# Tuning a nanobody against a Planctomycetota sigma factor

A lone tryptophan stands out in the largely helical site considered here, near an arginine-bearing loop and a stretch rich in acidic residues. The target is an RNA polymerase sigma factor from Planctomycetota, possibly just one domain of it, and the binder is a nanobody.

Target sequence: MTQRLNDAQFVEKLTAVQLRLRSYAISLVRSPSDADDILQNASLTLWNKRGDYDATREFFPWACGIVLIEVHRHRRKYATDKLMFSGPLIDTLAAEYVEQSDELENRVKTLQKCVAKLDEKDRVLLKERYASGFKPKEMSRRRGCPITTLYSALSRIRGLLQRCVESTLAQEAHR

Starting nanobody: DVQLQASGGGSVQAGGSLRLSCVASQNISRFVSMGWYRQVPGSQRERVALITKYSTKLAGSVEGRFTISRDNAKNSIYLQMNNLKPEDSAVYYCRAYRFSFYWGQGTQVTVSS

In silico complex, binder last:
């Protein structure tokens, strides 16, 4: 089943991946200024081709496909004037980048599942530190506990999450 | 839509060889990359090999024993697996990428001691 996004939903998805797309473009052309030029052109193409995006599929790999086309157009236009990666090398780097990003995204989703398994006290502590932005010193003051107790609890929670993520990823039958 | 059909799995004694094939429903030159992945029950799926139009990359655990290749005329990629070990036993999947990731159905490889 094919799904389409309305314009506001598309802008939301595109905005969410801006930094990732910039890092991707830089990895392919090694020049931040060239990458920014490519992304400017790619953003126009992404908008114009937004009707081609199937919302049942991952947005970042699709956006990377569009950026890659613009990278190749840029290389063909300027290759005689600049040191640039070869077309074959660019394709290899693009494939590696998108695949690594897919693995990272799966790891993030697994982390979210593992956080849901924490007991309530640990989830609250984690939320205060990382979602609400409270600094450990401030949390210690508010809770009336020594800061070392707080650091120990956060360290234990991070260890639990790391083990849970590694175990869960090892048990996953799908990708 | 893109369809990938993997085949060539089977049972073999340690030290033996197998050749896996993956046939695509469209011209494979259109993909940015294709590859082979394997999964043992209870483990994450792992990449075994990646192939682009001009280059290949193998996982360290299989380097020197496996070779990935492509045949544009047959719209196929292949995984030649030599000197197989029991730890190579897994379900093997092919994958292609252009704008989206596309997966083939798995083919079972079983290596006996």
């Amino acid at each position: 089943m094919t799904q389409r996004l309305n314009d506001a939903q598309f802008v939301e998805k595109l905005t969410a991946v801006q930094l990732r797309l910039r890092s991707y473009a830089i990895s392919l052309v090694r020049s931040p200024s060239d990458a920014d030029d490519i992304l400017q052109n790619a953003s126009l193409t992404l908008w114009n081709k937004r009707g081609d995006y199937d919302a049942t599929r991952e947005f970042f790999p699709w956006a990377c496909g569009i950026v890659l086309i613009e990278v190749h157009r840029h290389r063909r236009k300027y290759a005689t004037d600049k040191l640039m990666f070869s077309g074959p090398l660019i394709d290899t780097l693009a494939a590696e980048y998108v695949e690594q990003s897919d693995e990272l995204e799966n790891r993030v989703k697994t982390l979210q599942k593992c956080v849901a398994k924490l007991d309530e006290k640990d989830r609250v502590l984690l939320k205060e530190r990382y979602a609400s932005g409270f600094k450990p010193k401030e949390m210690s003051r508010r809770r009336g506990c020594p800061i070392t107790t707080l650091y120990s609890a956060l360290s234990r929670i991070r260890g639990l999450l790391q083990r849970c993520v590694e175990s869960t990823l090892a048990q996953e039958a799908h990708r | 839509d893109v369809q990938l059909q993997a085949s060539g799995g089977g049972s073999v004694q340690a030290g033996g060889s197998l050749r896996l094939s993956c046939v695509a429903s469209q011209n494979i030159s259109r993909f940015v990359s294709m590859g082979w992945y394997r999964q043992v029950p209870g483990s994450q799926r792992e990449r075994v090999a990646l192939i682009t139009k001009y280059s290949t990359k193998l996982a360290g655990s299989v380097e020197g024993r496996f070779t990935i290749s492509r045949d544009n005329a047959k719209n196929s990629i292949y995984l030649q697996m030599n000197n197989l070990k029991p730890e190579d036993s897994a379900v093997y999947y092919c994958r292609a990428y252009r704008f989206s990731f596309y997966w083939g159905q798995g083919t079972q490889v079983t290596v006996s001691s």

Every structure and binding effect described here was predicted by computation, not measured. Numbering runs sequentially along each chain and follows no antibody scheme.

Initially, the binder's CDR3 lay against target Arg57, Pro61, Trp62 and Val98, while its framework and CDR2 faced target Glu96 and Glu99. Each design was compared with the parent sequence, the best found up to that point.

## 1. L50Q/F101V

With L50Q/F101V, binding was expected to decrease relative to the parent sequence. In CDR2, Leu50 had rested on target Glu96, which glutamine only grazed. In CDR3, Phe101 had covered target Pro61, Val98 and Asp102; valine gave up that packing, making a backbone hydrogen bond to target Arg57 instead. Either mutation could have been responsible.

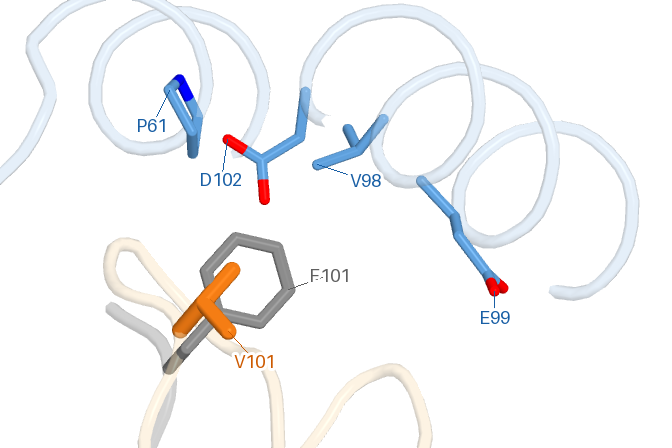
F101V beside target Pro61, Val98, Glu99 and Asp102, with the old side chain gray, the new one orange and target residues blue. Throughout, dashed lines are the polar contacts of just the one model drawn; some don't hold up in repeat predictions, and the text doesn't count them.

## 2. L50I/F99Y

The predicted change in binding for L50I/F99Y was a decrease. Ile50 made only glancing contact with target Glu96 and Glu99. In CDR3, Tyr99 kept phenylalanine's backbone hydrogen bond to target Trp62 and its packing on Trp62 and Gly65, but lost Ile66. A hydroxyl may suit this nonpolar patch poorly, though the two mutations were not separated.

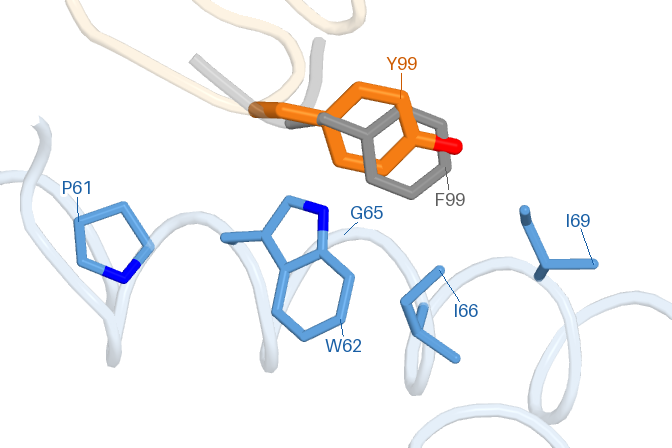
F99Y with target Pro61, Trp62, Gly65, Ile66 and Ile69.

## 3. R95Y

R95Y modified the binder's CDR3, and its predicted affinity fell sharply. Arg95 had lain against target Glu99 and formed a salt bridge with it. The tyrosine variant could not be placed reliably, plausibly because a neutral ring cannot replace that charge pairing.

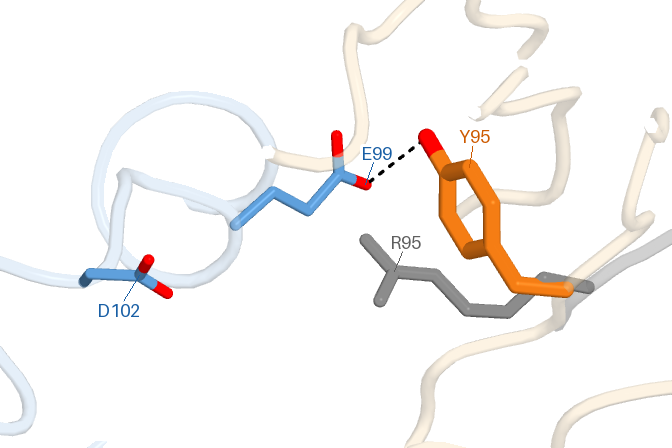
R95Y with target Glu99 and Asp102.

## 4. Y97F

Y97F was a large loss for predicted binding. Tyr97, in CDR3, had packed against target Pro61 and Val98 and hydrogen-bonded to the Pro61 backbone. Removing just its hydroxyl left no trustworthy pose, suggesting that this bond anchored the loop.

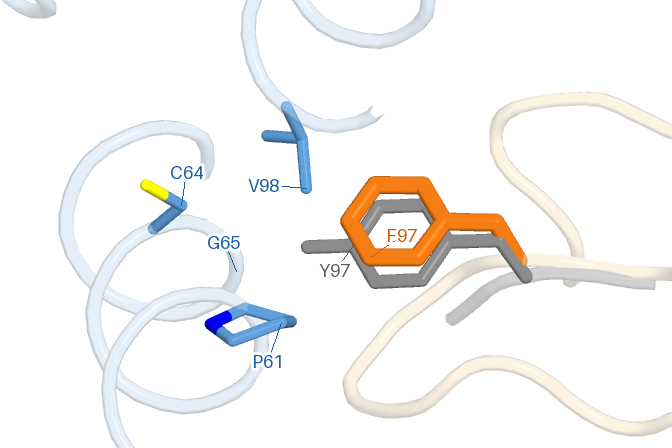
Y97F with target Pro61, Cys64, Gly65 and Val98.

## 5. F101P

F101P seemed to hurt modelled binding badly, and no dependable complex emerged. Proline lacks the broad ring that had covered target Pro61, Val98 and Asp102, and it also constrains the backbone, so both packing and loop shape may have suffered.

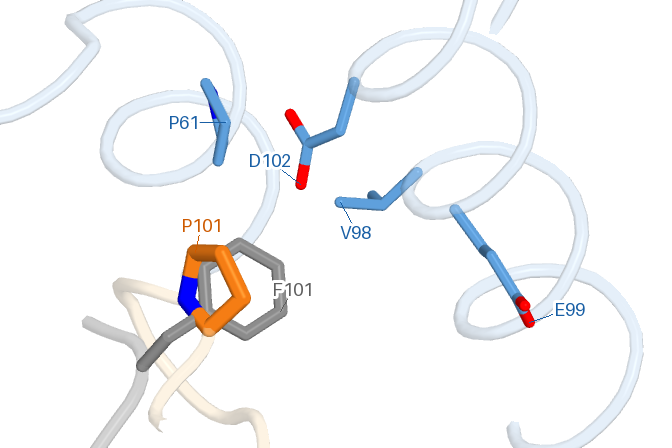
F101P with target Pro61, Val98, Glu99 and Asp102.

## 6. K53R/Y102N

Per the model, K53R/Y102N probably enhanced recognition of the target. Position 53, in CDR2, made no lasting contact with either side chain. In CDR3, Tyr102 had leaned on target Arg57, whereas asparagine hydrogen-bonded to it, as binder Ser100 now did too. Small polar groups suit arginine's hydrogen-bond donors, although neither mutation was tested alone. This design became the parent sequence.

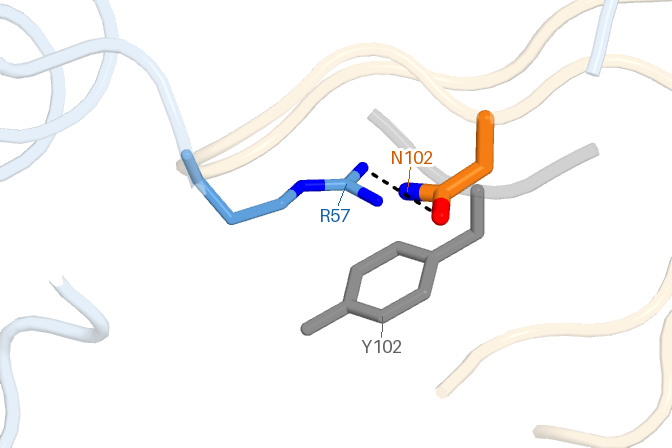
Y102N with target Arg57.

## 7. Y97I

With Y97I, binding was expected to drop far below that of the new parent sequence. The complex could not be modelled with confidence. Isoleucine offers neither a ring to lay on target Pro61 and Val98 nor a hydroxyl to reach the Pro61 backbone.

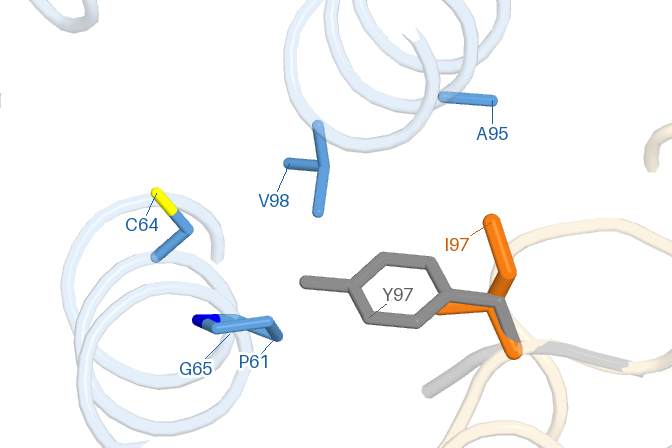
Y97I, laid onto the earlier design's pose, with target Pro61, Cys64, Gly65, Ala95 and Val98.

## 8. V32P

For V32P, in CDR1, the computed change in binding was a steep decrease. Proline touched target Leu68 as valine had, and binder Tyr97 even gained a hydrogen bond to the backbone of target Gly65. The contacts did not explain the result; proline may have strained the loop.

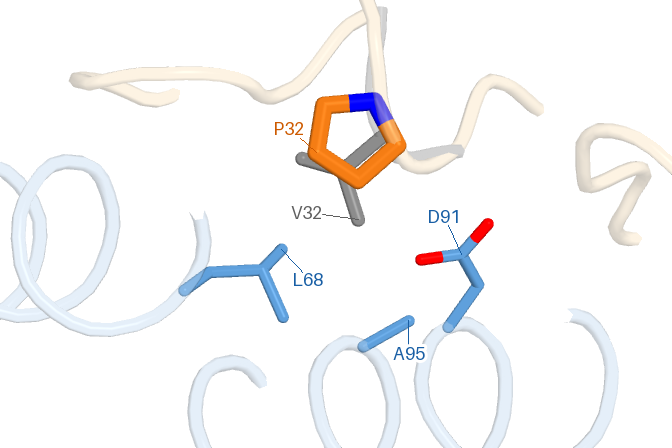
V32P with target Leu68, Asp91 and Ala95.

## 9. S33D/F101I

When S33D/F101I was introduced, predicted affinity plunged, and no reliable pose remained. Ser33, in CDR1, had only brushed target Ala95, while Phe101 had spanned target Pro61, Val98, Glu99 and Asp102. Aspartate may have been repelled by the acidic surface, and isoleucine offered less area, but their shares of the loss were unknown.

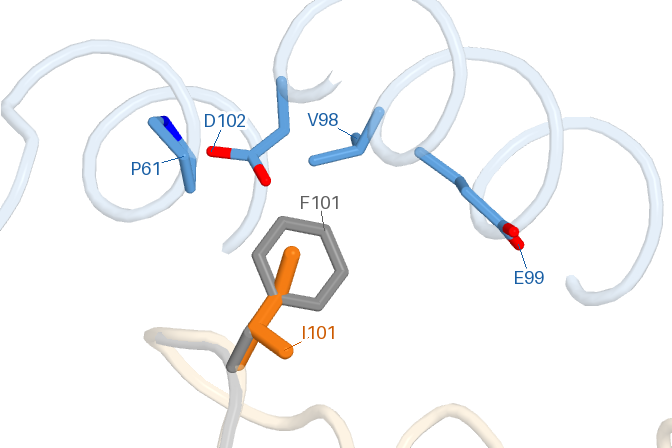
F101I, laid onto the earlier design's pose, with target Pro61, Val98, Glu99 and Asp102.

## 10. Y97L

Y97L was a major setback for predicted binding. Leucine still reached target Val98 but lost both the packing and the hydrogen bond at Pro61. Like phenylalanine and isoleucine, it suggested that hydrophobicity alone was insufficient here.

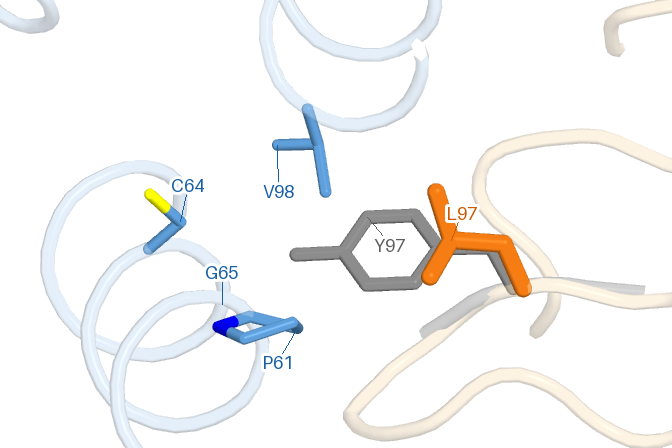
Y97L with target Pro61, Cys64, Gly65 and Val98.

## 11. S100W/F101I

S100W/F101I appeared to weaken modelled binding. Trp100 spread over target Tyr53, Asp54, Arg57 and Trp62 but lacked serine's hydrogen bond to Arg57. Ile101 kept most of phenylalanine's contacts, losing target Glu99. Elsewhere, binder Arg95 lost its salt bridge to Glu99, and framework Gln39 and Gln44 let go of target Ala170 and Leu169. Those losses may have outweighed the added packing.

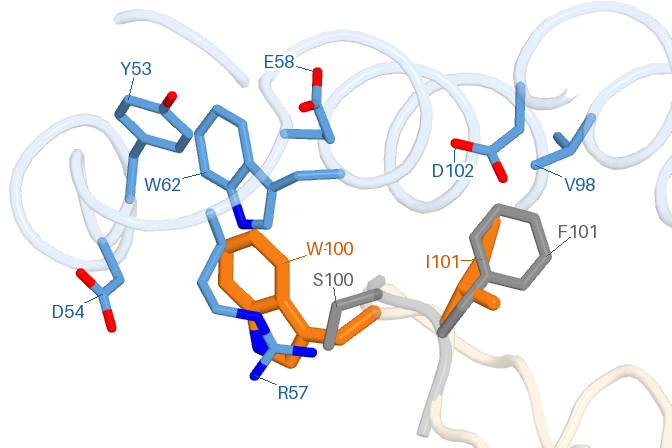
S100W/F101I with target Tyr53, Asp54, Arg57, Trp62, Val98 and Asp102.

## 12. S100K

According to the model, S100K probably impaired recognition. Lysine still lay against target Arg57 but replaced serine's hydrogen bond with a nearby positive charge, and binder Asn102 lost its bond to Arg57 as well. Repulsion was the likely cause.

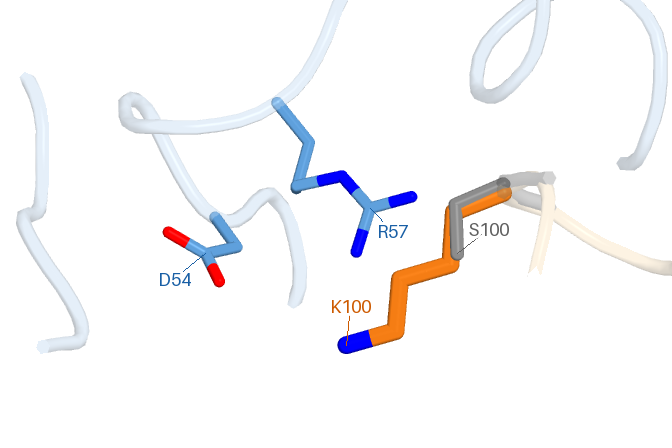
S100K with target Asp54 and Arg57.

## 13. F99I/F101T

F99I/F101T was expected to bind much less well than the parent sequence, and its placement was uncertain. It removed two rings at once, one from target Trp62, Gly65 and Ile66, the other from around target Pro61 and Val98. The smaller, branched replacements probably could not cover those surfaces.

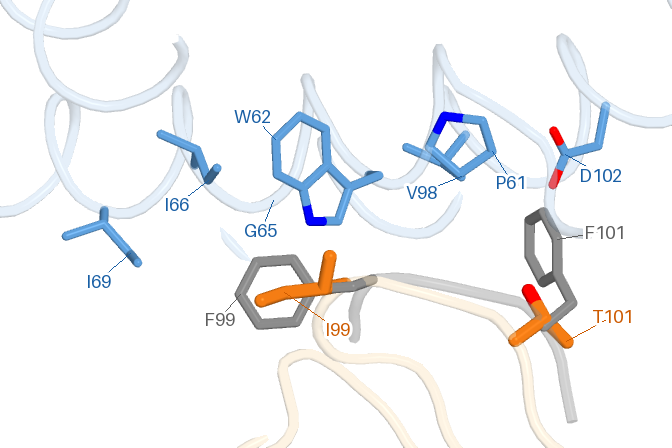
F99I/F101T with target Pro61, Trp62, Gly65, Ile66, Val98 and Asp102.

## 14. V32L

The predicted change in binding for V32L was an increase. Valine had packed only on target Leu68; the longer leucine also reached Asp91, Ala94 and Ala95, apparently filling the space better. Binder Arg95 gained a salt bridge to target Asp102, though its packing on Glu99 and the Ser100 hydrogen bond to target Arg57 lapsed. V32L joined K53R/Y102N in the parent sequence.

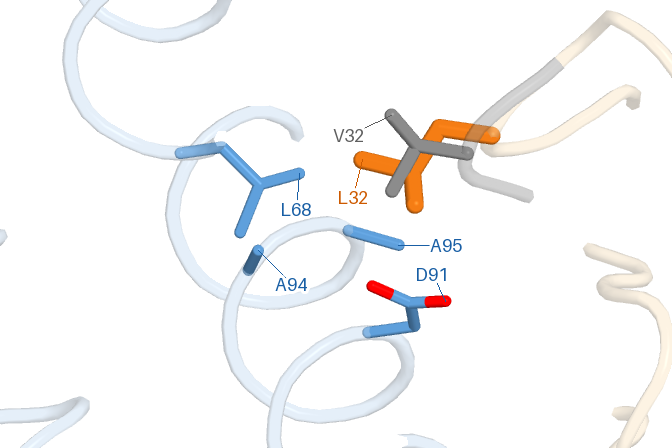
V32L with target Leu68, Asp91, Ala94 and Ala95.

## 15. F101Y

F101Y added a hydroxyl to the binder, and its computed affinity fell. Tyrosine kept phenylalanine's contacts with target Arg57, Pro61, Val98 and Asp102 and added a hydrogen bond to the Val98 backbone. Nothing in these contacts accounted for the decline, though stripping water from a hydroxyl can cost more than a new bond returns.

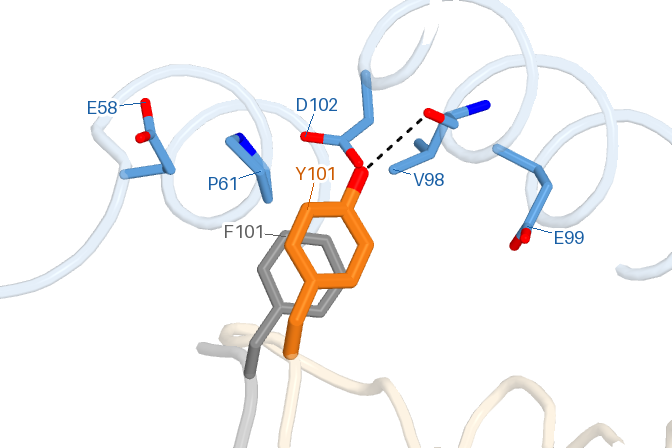
F101Y with target Glu58, Pro61, Val98, Glu99 and Asp102.

## 16. L32Y

L32Y was a heavy loss for predicted binding. Tyrosine kept target Leu68 and hydrogen-bonded to the Gly65 backbone, but abandoned Asp91, Ala94 and Ala95. The binder shifted, and its Arg95 lost the salt bridge to target Asp102. The ring was probably too bulky for the space leucine had filled.

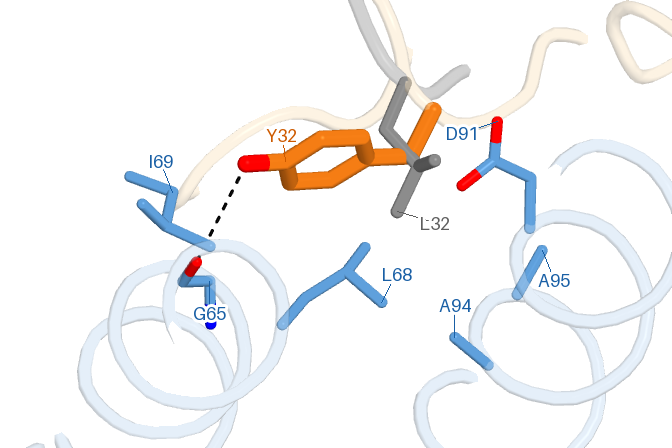
L32Y with target Gly65, Leu68, Ile69, Asp91, Ala94 and Ala95.

## 17. L50R/N102S

L50R/N102S seemed to make little difference to modelled binding. Arg50 retained leucine's packing on target Glu99 and added salt bridges to Glu96 and Glu99, while Ser102 lost asparagine's hydrogen bond to target Arg57. A gain and a loss may have cancelled. The parent sequence was kept.

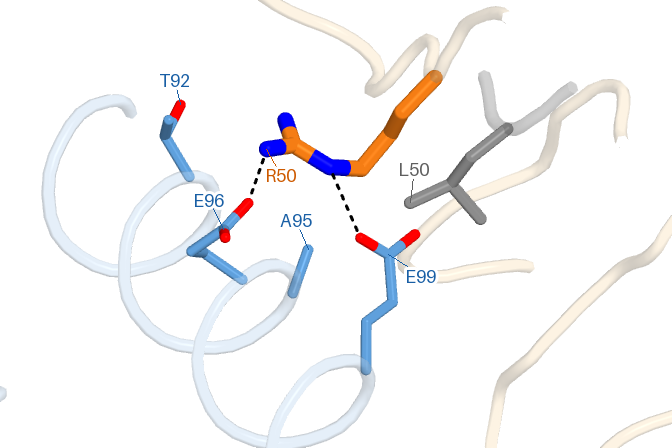
L50R with target Thr92, Ala95, Glu96 and Glu99.

## 18. S55G

Per the model, S55G probably weakened recognition. Ser55, in CDR2, had only skimmed target Thr92, and glycine made no persistent contact, while framework Arg45 gained a hydrogen bond to the backbone of target Ala173. These small changes explained little; glycine may have loosened the loop.

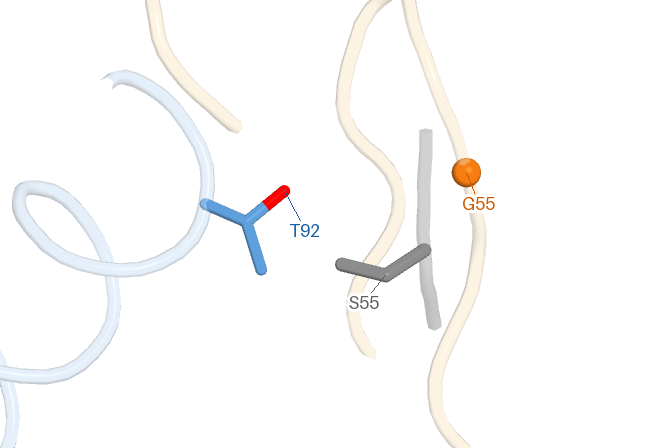
S55G with target Thr92.

## What this target wants from a binder

The best design was design 14, carrying V32L/K53R/Y102N. It was predicted to bind far better than the starting nanobody, with a confidently modelled interface.

Final sequence: DVQLQASGGGSVQAGGSLRLSCVASQNISRFLSMGWYRQVPGSQRERVALITRYSTKLAGSVEGRFTISRDNAKNSIYLQMNNLKPEDSAVYYCRAYRFSFNWGQGTQVTVSS

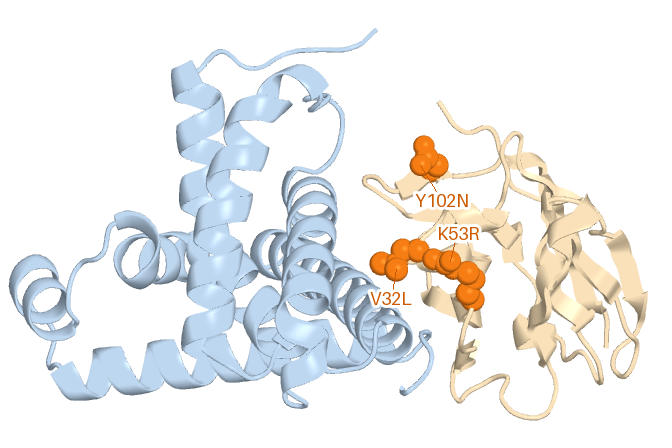
The whole final complex, with the target pale blue, the binder pale orange and side chains that differ from the start as orange spheres.

The predictions favored an aromatic core in CDR3. Tyr97 appeared to need its hydroxyl for the backbone of target Pro61. Phenylalanine was preferred at 101, over target Pro61 and Val98, and tentatively at 99, against target Trp62, Gly65, Ile66 and Ile69. In CDR1, position 32 favored leucine, a medium-sized nonpolar side chain reaching from target Leu68 to Ala95.

Around that core, they favored complementary charge and polarity. Binder Arg95 paired with target Glu99 and Asp102, and framework Arg47 with Glu99 and Glu103. Small neutral residues, Ser100 and Asn102, suited target Arg57, although Asn102 arrived together with Arg53.

The predictions argued against replacing Arg95 or Tyr97, putting proline or tyrosine at 32 or 101, placing lysine beside target Arg57, and using glycine at 55. Extra contacts alone did not ensure better predicted binding.